# A minibinder for a Spiroplasma pyridoxal-phosphate dependent enzyme

The target is a pyridoxal-phosphate dependent enzyme from an unclassified Spiroplasma.

Target sequence: MSKEQQAKGLIAASAGNHAQEVALAASSLNLVSKIVMPVTAPLAKIAATKEFGGAKCTLKLCGNMFDDAMSEALRLEKEEGLTLVHPYDDNFVIAGQGTIGLYIYEQMNAMGKEIDYCLVPIGGGGLLSGISIYLKSKNPNIKFIGIEAQNVDSYNQALKQGKPFKIQGKSSIADGIAVKQTGELTFNILKKNVDKVVTVSEEEIAQAMLFY

Starting binder sequence: GDDDDDDDDEALAKAIVLFSELVNKKMNGEDISDDEIAKKLALVRSILSNAFGDDSVFALMLAAYLRLKRER

Here is the predicted structure of the unmutated complex.
């Protein structure tokens, strides 16, 4: 464990599944972990994360919002030499999303159908990266279509620039997937595997919401 | 636990399969009844809204579907 013994531990900012996965991974590797959550984090999530992380896991409650917790995690990463596990731009996270690709493959096989086109929202790129790696390994002819809101089309703009960067962006109805910067790992995977990006306008999103 | 996370991943995969199937049928010129479309979209909406915390990602995906439906 020479490289892992030099590592001072893992850190993440999350009150959801990502925090639990990081705490469990660190425990499995016999590493220290710190999980930073907003003070509003549900007690059940705090308890579950401690259970997964074991004795070497420390939880810190900081700030009222996720962004506050992330800022504190970044500060601790630098000050304590901890390794931040990124919620999407990380090889383990992307590999985990490949499991969704496995389920897609199995469900299509059960239906006796082949997929010509696979549509996935992009966000930070982790989901589509993992899915596309797995499915391309099974059928290289599948066409992948990534979907972004035009007001926050960080992957589309990264393609034009040739690299990821934090975009200015505008308010979007689709704020649940509004990521202003594609990851470095995810960008390179998407550039190789994604055949088309569809950027939809706020008017199109609003009209779709009126449909149901 | 971890078993619950696997169930969520299977549900998300199902939403992607159902949505991609709708697009594939349209791109290939296959007929699909409005009733079948509505049933599949309702299930996709439920899954995506649960996974992403509101209906905004479902609305994004539906908007993309409607755009591609016009373009064939």

The structures here are computed, so every effect on binding is a prediction rather than a measurement.

## The first helix and its surroundings

Step 1 makes G1R+F19K. Binder G1 grazes target F52, and F19 rests against target L119. Predicted binding is much weaker, and the starting sequence remains the working design. The variant cannot be placed reliably on the target; a plausible cause is the charge of lysine where a phenyl ring met a leucine.

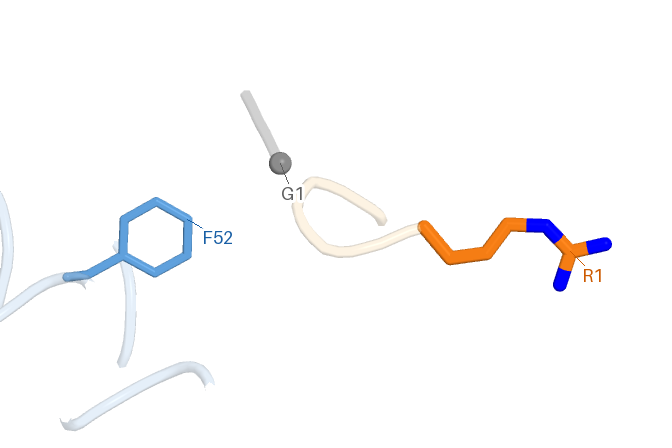
G1R near target F52, overlaid on the earlier design's pose, with the old side chain gray, the new one orange and the target blue. Dashes in these pictures mark polar contacts in a single prediction; the description keeps to bonds found in a majority of the models.

Step 2 is A13N+F58V. Binder A13 sits against target Y103 and I104, and F58 against target Y212. The pair greatly weakens predicted binding and is dropped. N13 only brushes target I100, and V58 has no lasting partner. Either a polar amide on a nonpolar surface or the loss of aromatic packing could be responsible.

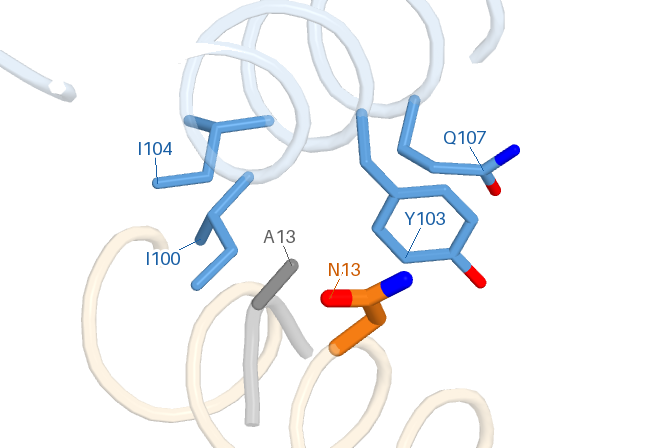
A13N beside target I100, Y103, I104 and Q107.

In step 3, D6E+S56T alters an aspartate that skims target Y103 and a serine lying on target A174. Predicted binding is about the same, so neither is kept. The longer E6 hydrogen-bonds to target Y103 and T56 meets target I173, but these contacts bring no evident net benefit.

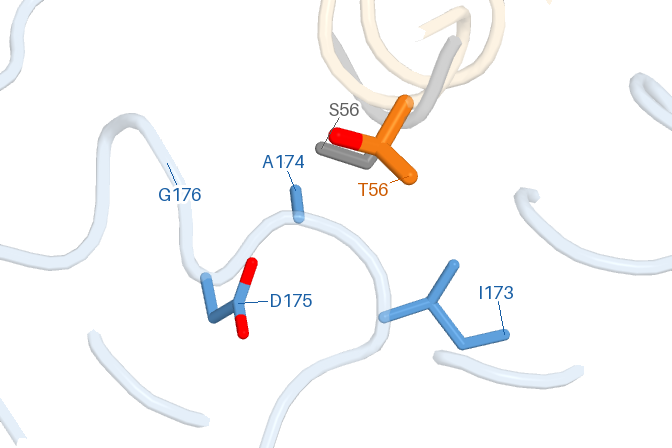
S56T with target I173, A174, D175 and G176.

Step 4 combines E10V+A13I. Both old residues touch target Y103; A13 also meets target I104, and the E10 backbone hydrogen-bonds to target Q107. Predicted binding hardly changes, and the working design stands. The binder shifts, with I13 reaching target I100, Y103, I104 and L127 while V10 disengages. Losses nearby may cancel the added packing.

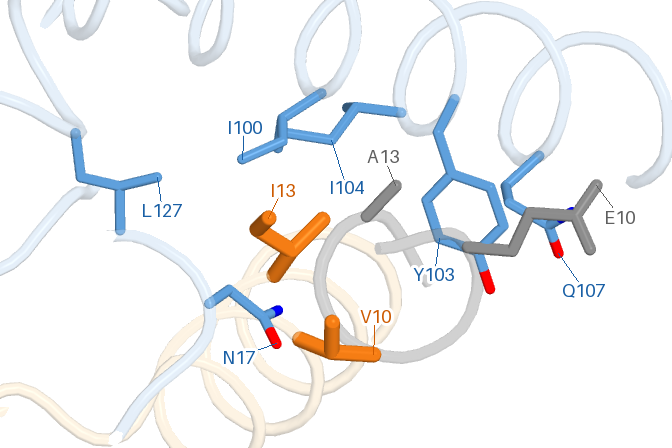
E10V+A13I among target N17, I100, Y103, I104, Q107 and L127.

Step 5, E10K+V17I, changes the same glutamate and a valine nestled against target I104, M108 and M111. With predicted binding essentially level, the pair is set aside. K10 keeps the glutamate's contacts, suggesting that they depend little on charge, and I17 trades target M111 for Q107.

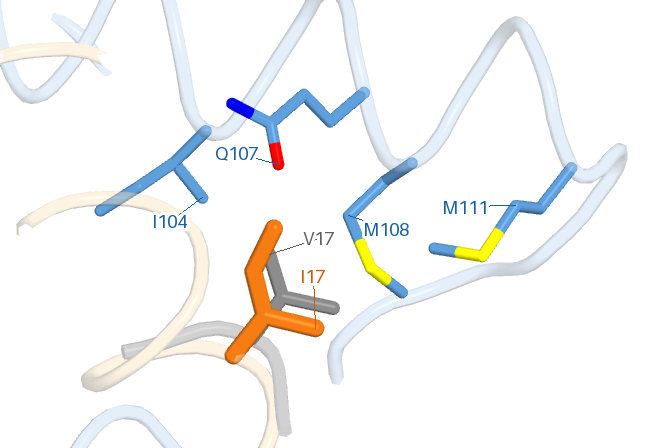
V17I against target I104, Q107, M108 and M111.

Step 6 introduces I16K+E21S. Binder I16 lies against target I104 and V120, whereas binder E21 only grazes target M111. Predicted binding is far weaker, and the variant is discarded. No dependable bound arrangement emerges. Burying lysine between hydrocarbon side chains is the likelier cost, although the two replacements are not separated.

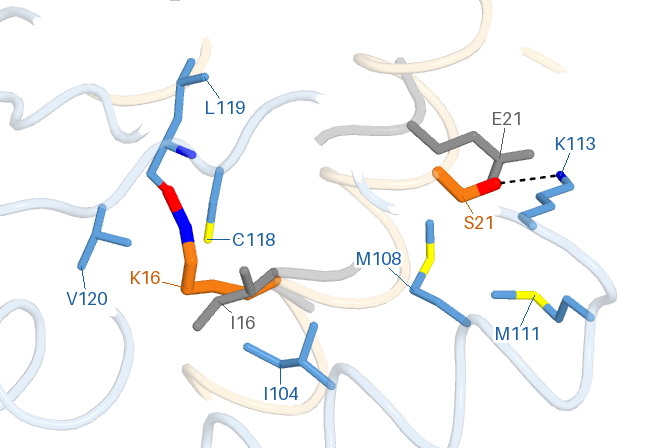
I16K+E21S with target I104, M108, M111, K113, C118, L119 and V120.

## The third helix and the target's C-terminal region

Step 7 makes R45Y+A63D. Binder R45 leans on target Y212, and A63 fits against target V200, E204 and I205. The result is much weaker predicted binding, and the pair is rejected. Y45 retains the arginine's partner. D63 hydrogen-bonds to the backbone of target I205, but placing a carboxylate beside target E204 and V200 probably costs more than that bond returns.

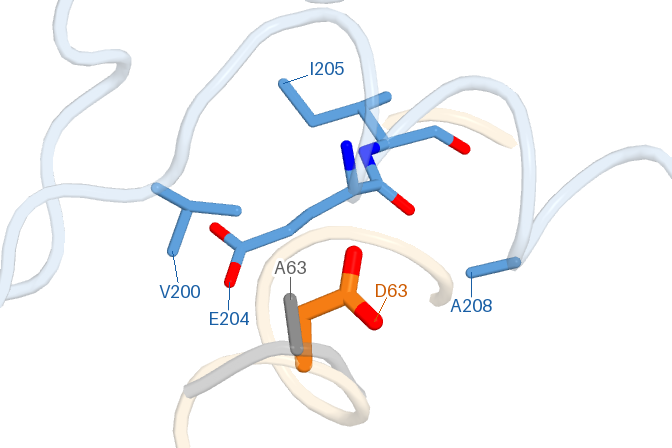
A63D beside target V200, E204, I205 and A208.

In step 8, V17I+D55K revisits the valine on target I104, M108 and M111 and changes a loop aspartate that brushes target Y212. Predicted binding stays about level, and neither is adopted. I17 again exchanges target M111 for Q107, and K55 lies along target M209 and Y212. Contacts lost at binder positions 9, 10 and 13 may offset this gain.

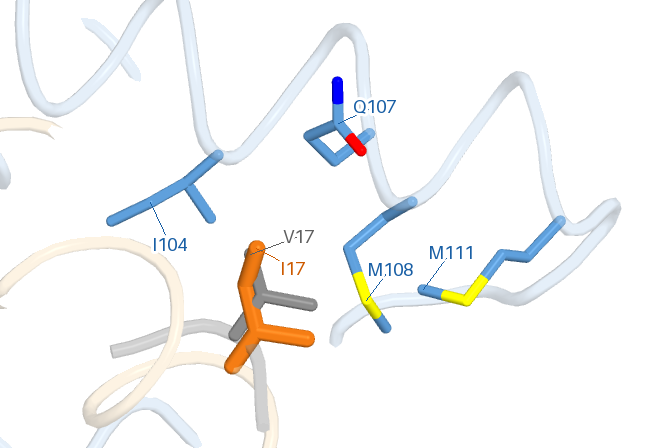
V17I with target I104, Q107, M108 and M111.

Step 9 is D2W+L60W. Binder D2 has no regular partner, while L60 touches target I147, A149, A174 and I205. There is no clear change in predicted binding, and the working design is retained. W2 makes only glancing contacts, and W60 spreads across target P121, I147, E148, A174 and I177. This site appears to accommodate a large ring without rewarding it.

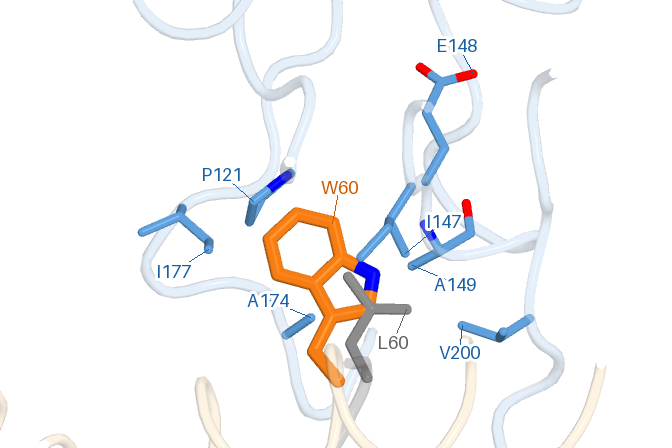
L60W among target P121, I147, E148, A149, A174, I177 and V200.

## The target's strands and neighboring loops

Step 10 makes D2N+N24T. Binder D2 is unengaged, and N24 rests on target D116 and Y117, hydrogen-bonding to their backbone. Predicted binding is stronger, and both replacements enter the working design. T24 preserves those bonds, while binder S20 and V23 gain packing on target I115 and Y117, respectively. Since N2 remains free, a closer fit around the compact threonine is a reasonable, unproven explanation.

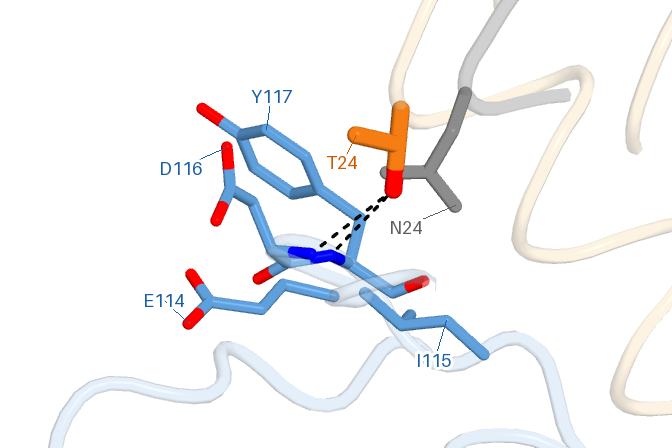
N24T beside target E114, I115, D116 and Y117.

Step 11 applies N28D+A64D. Binder N28 hydrogen-bonds to target D116, and A64 faces target I147. Predicted binding becomes much weaker, so the pair is dropped. The variant has no trustworthy placement, but both carboxylates look costly: one would approach another acid, and the other would enter a hydrophobic patch.

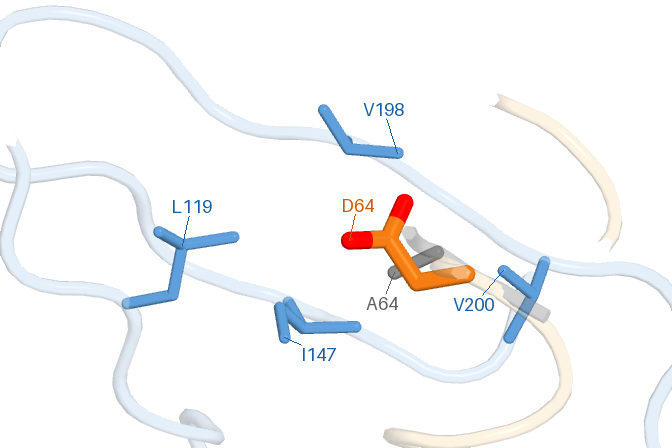
A64D with target L119, I147, V198 and V200.

Step 12, A13N+N28R, replaces the alanine on target Y103 and I104 and the asparagine bonded to target D116. Predicted binding is comparable, and neither is carried forward. N13 contacts target I100 and Y103, while R28 forms a salt bridge with target D116 and bonds to the backbone of target E114. Asparagine can thus be tolerated at 13, which casts suspicion on F58V in step 2, though the backgrounds differ.

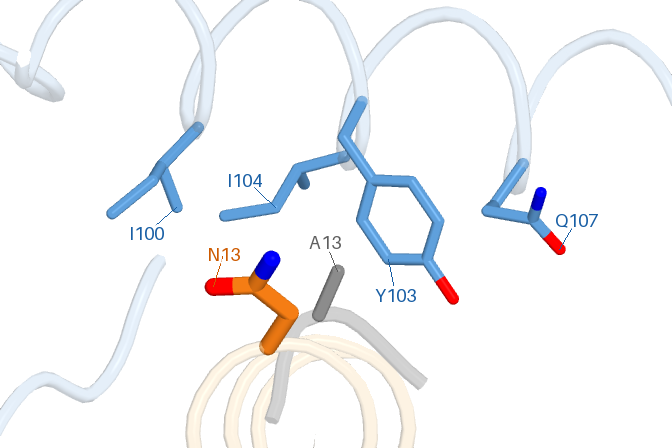
A13N with target I100, Y103, I104 and Q107.

Step 13 brings together E10K+S56M. In the working design, E10 touches target Y103, and S56 only skims target I173 and A174. The pair strengthens predicted binding and is kept. M56 packs against both loop residues and target M209; K10 stays on target Y103, with its backbone bonded to target Q107. Because E10K accompanied no gain in step 5, methionine's long nonpolar reach is the likelier contributor, though it is never tested alone.

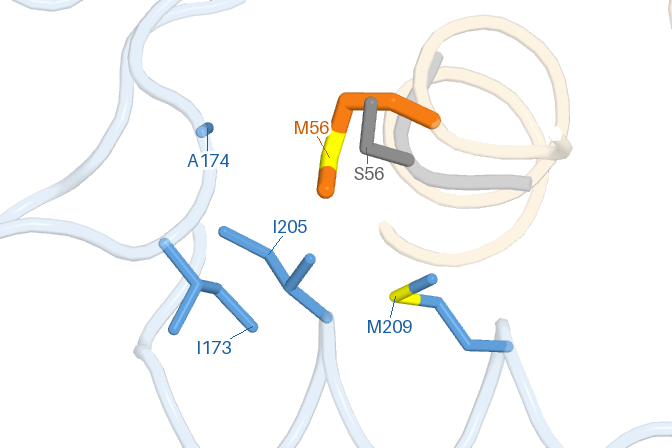
S56M among target I173, A174, I205 and M209.

## The charged rim and the helix contacts

Step 14 is R67K+L68R. Binder R67 lies on target V198 and pairs with target E204, while L68 covers target I145, K196 and V198. Weaker predicted binding leaves the working design in place. K67 keeps the salt bridge and bonds to the backbone of target T199, but R68 finds no stable contact, pointing to lost leucine packing as the probable cost.

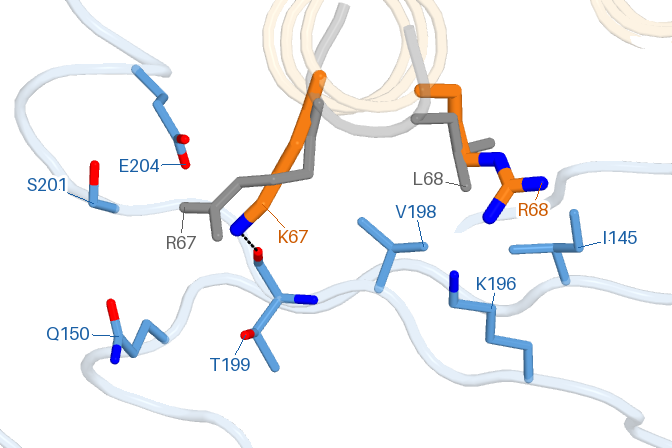
R67K+L68R with target I145, Q150, K196, V198, T199, S201 and E204.

In step 15, V17I+L66R changes the valine on target I104, M108 and M111 and a leucine with no consistent partner. Predicted binding is much as before, and the pair is not retained. I17 once more takes target Q107 in place of M111, and R66 merely grazes target Q207, A208 and F211. Isoleucine seems to redistribute contact without improving it.

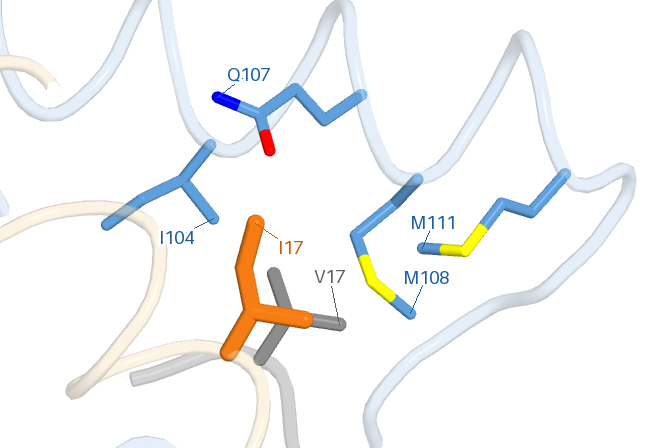
V17I beside target I104, Q107, M108 and M111.

Step 16 makes A13Y+R70K. Binder A13 rests on target Y103 and I104, and R70 forms a salt bridge with target E204. Predicted binding weakens, and both are discarded. Y13 meets target Y103 and Q107, while binder D6, D9 and K10 lose their hold on Y103. The shorter K70 gives up the bridge. Crowding, the lost charge pair or both may explain the result.

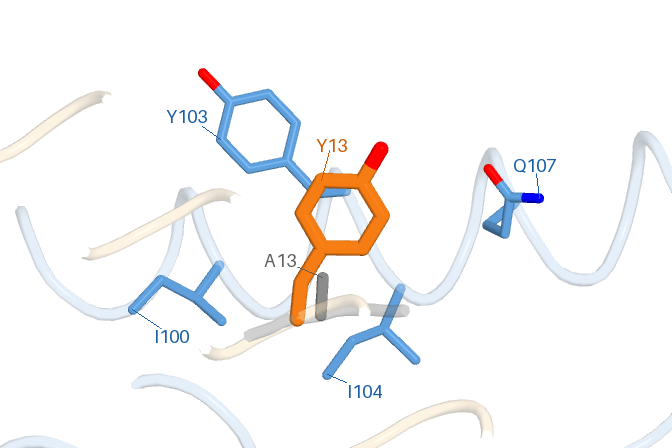
A13Y against target I100, Y103, I104 and Q107.

Step 17, A13V+T24I, alters that alanine again, along with the threonine that touches target I115 and bonds to the backbone of target D116 and Y117. Predicted binding is far weaker, and the variant is rejected. V13 keeps the alanine's partners and adds target Q107, but I24 makes only faint contacts. As the larger isoleucine is tolerated at 13 in step 4, losing the threonine hydroxyl is the more plausible cause.

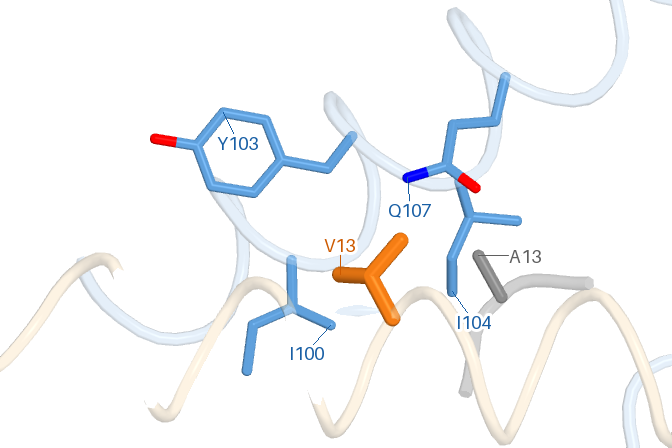
A13V beside target I100, Y103, I104 and Q107.

Step 18 is D5V+N28R. Binder D5 has no persistent contact, and N28 hydrogen-bonds to target D116. Predicted binding is effectively unchanged, and the working design stays. V5 brushes target E21, and R28 again engages target D116 and the E114 backbone. Competition from water may limit the value of these polar contacts.

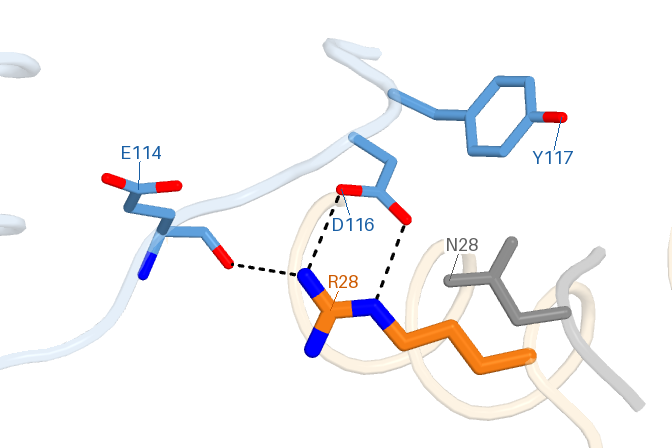
N28R with target E114, D116 and Y117.

## The interface as a whole

The best design is the one from step 13, which carries D2N+E10K+N24T+S56M. It has a confidently modeled interface and stronger predicted binding than the start.

Final binder sequence: GNDDDDDDDKALAKAIVLFSELVTKKMNGEDISDDEIAKKLALVRSILSNAFGDDMVFALMLAAYLRLKRER

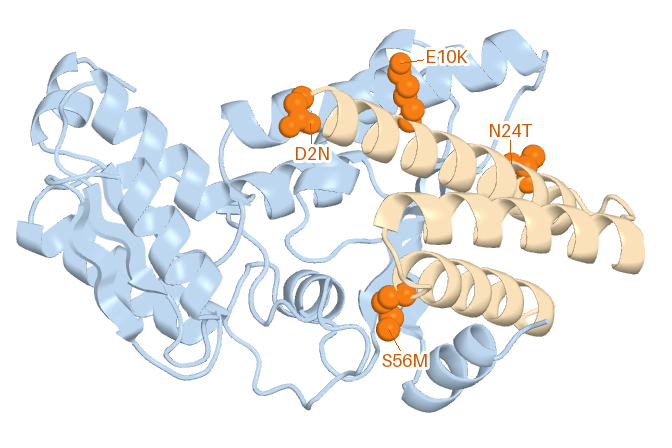
The final complex, with the target pale blue, the binder pale orange and side chains that differ from the start as orange spheres.

The predictions favor two binder helices with nonpolar faces. On the first, I16 and valine or isoleucine at 17 cover the patch formed by target I104, M108 and V120, and alanine suffices at 13. On the third, A63, A64 and L68 fit against the target's strands, leucine or tryptophan serves at 60, and methionine at 56 spans target I173, A174 and M209.

Around this core, the favored design has a small hydrogen-bonding residue, threonine, at 24 for the target backbone at D116 and Y117. It also offers a hydrogen-bond donor at 28 to target D116, and arginines at 67 and 70 to target E204.

Because all replacements come in pairs, the cautions are inferences. The predictions disfavor charge at binder positions 16, 19, 63, 64 and 68, an acid at 28 and a purely nonpolar side chain at 24, and possibly also a bulky ring at 13 or loss of the ring at 58.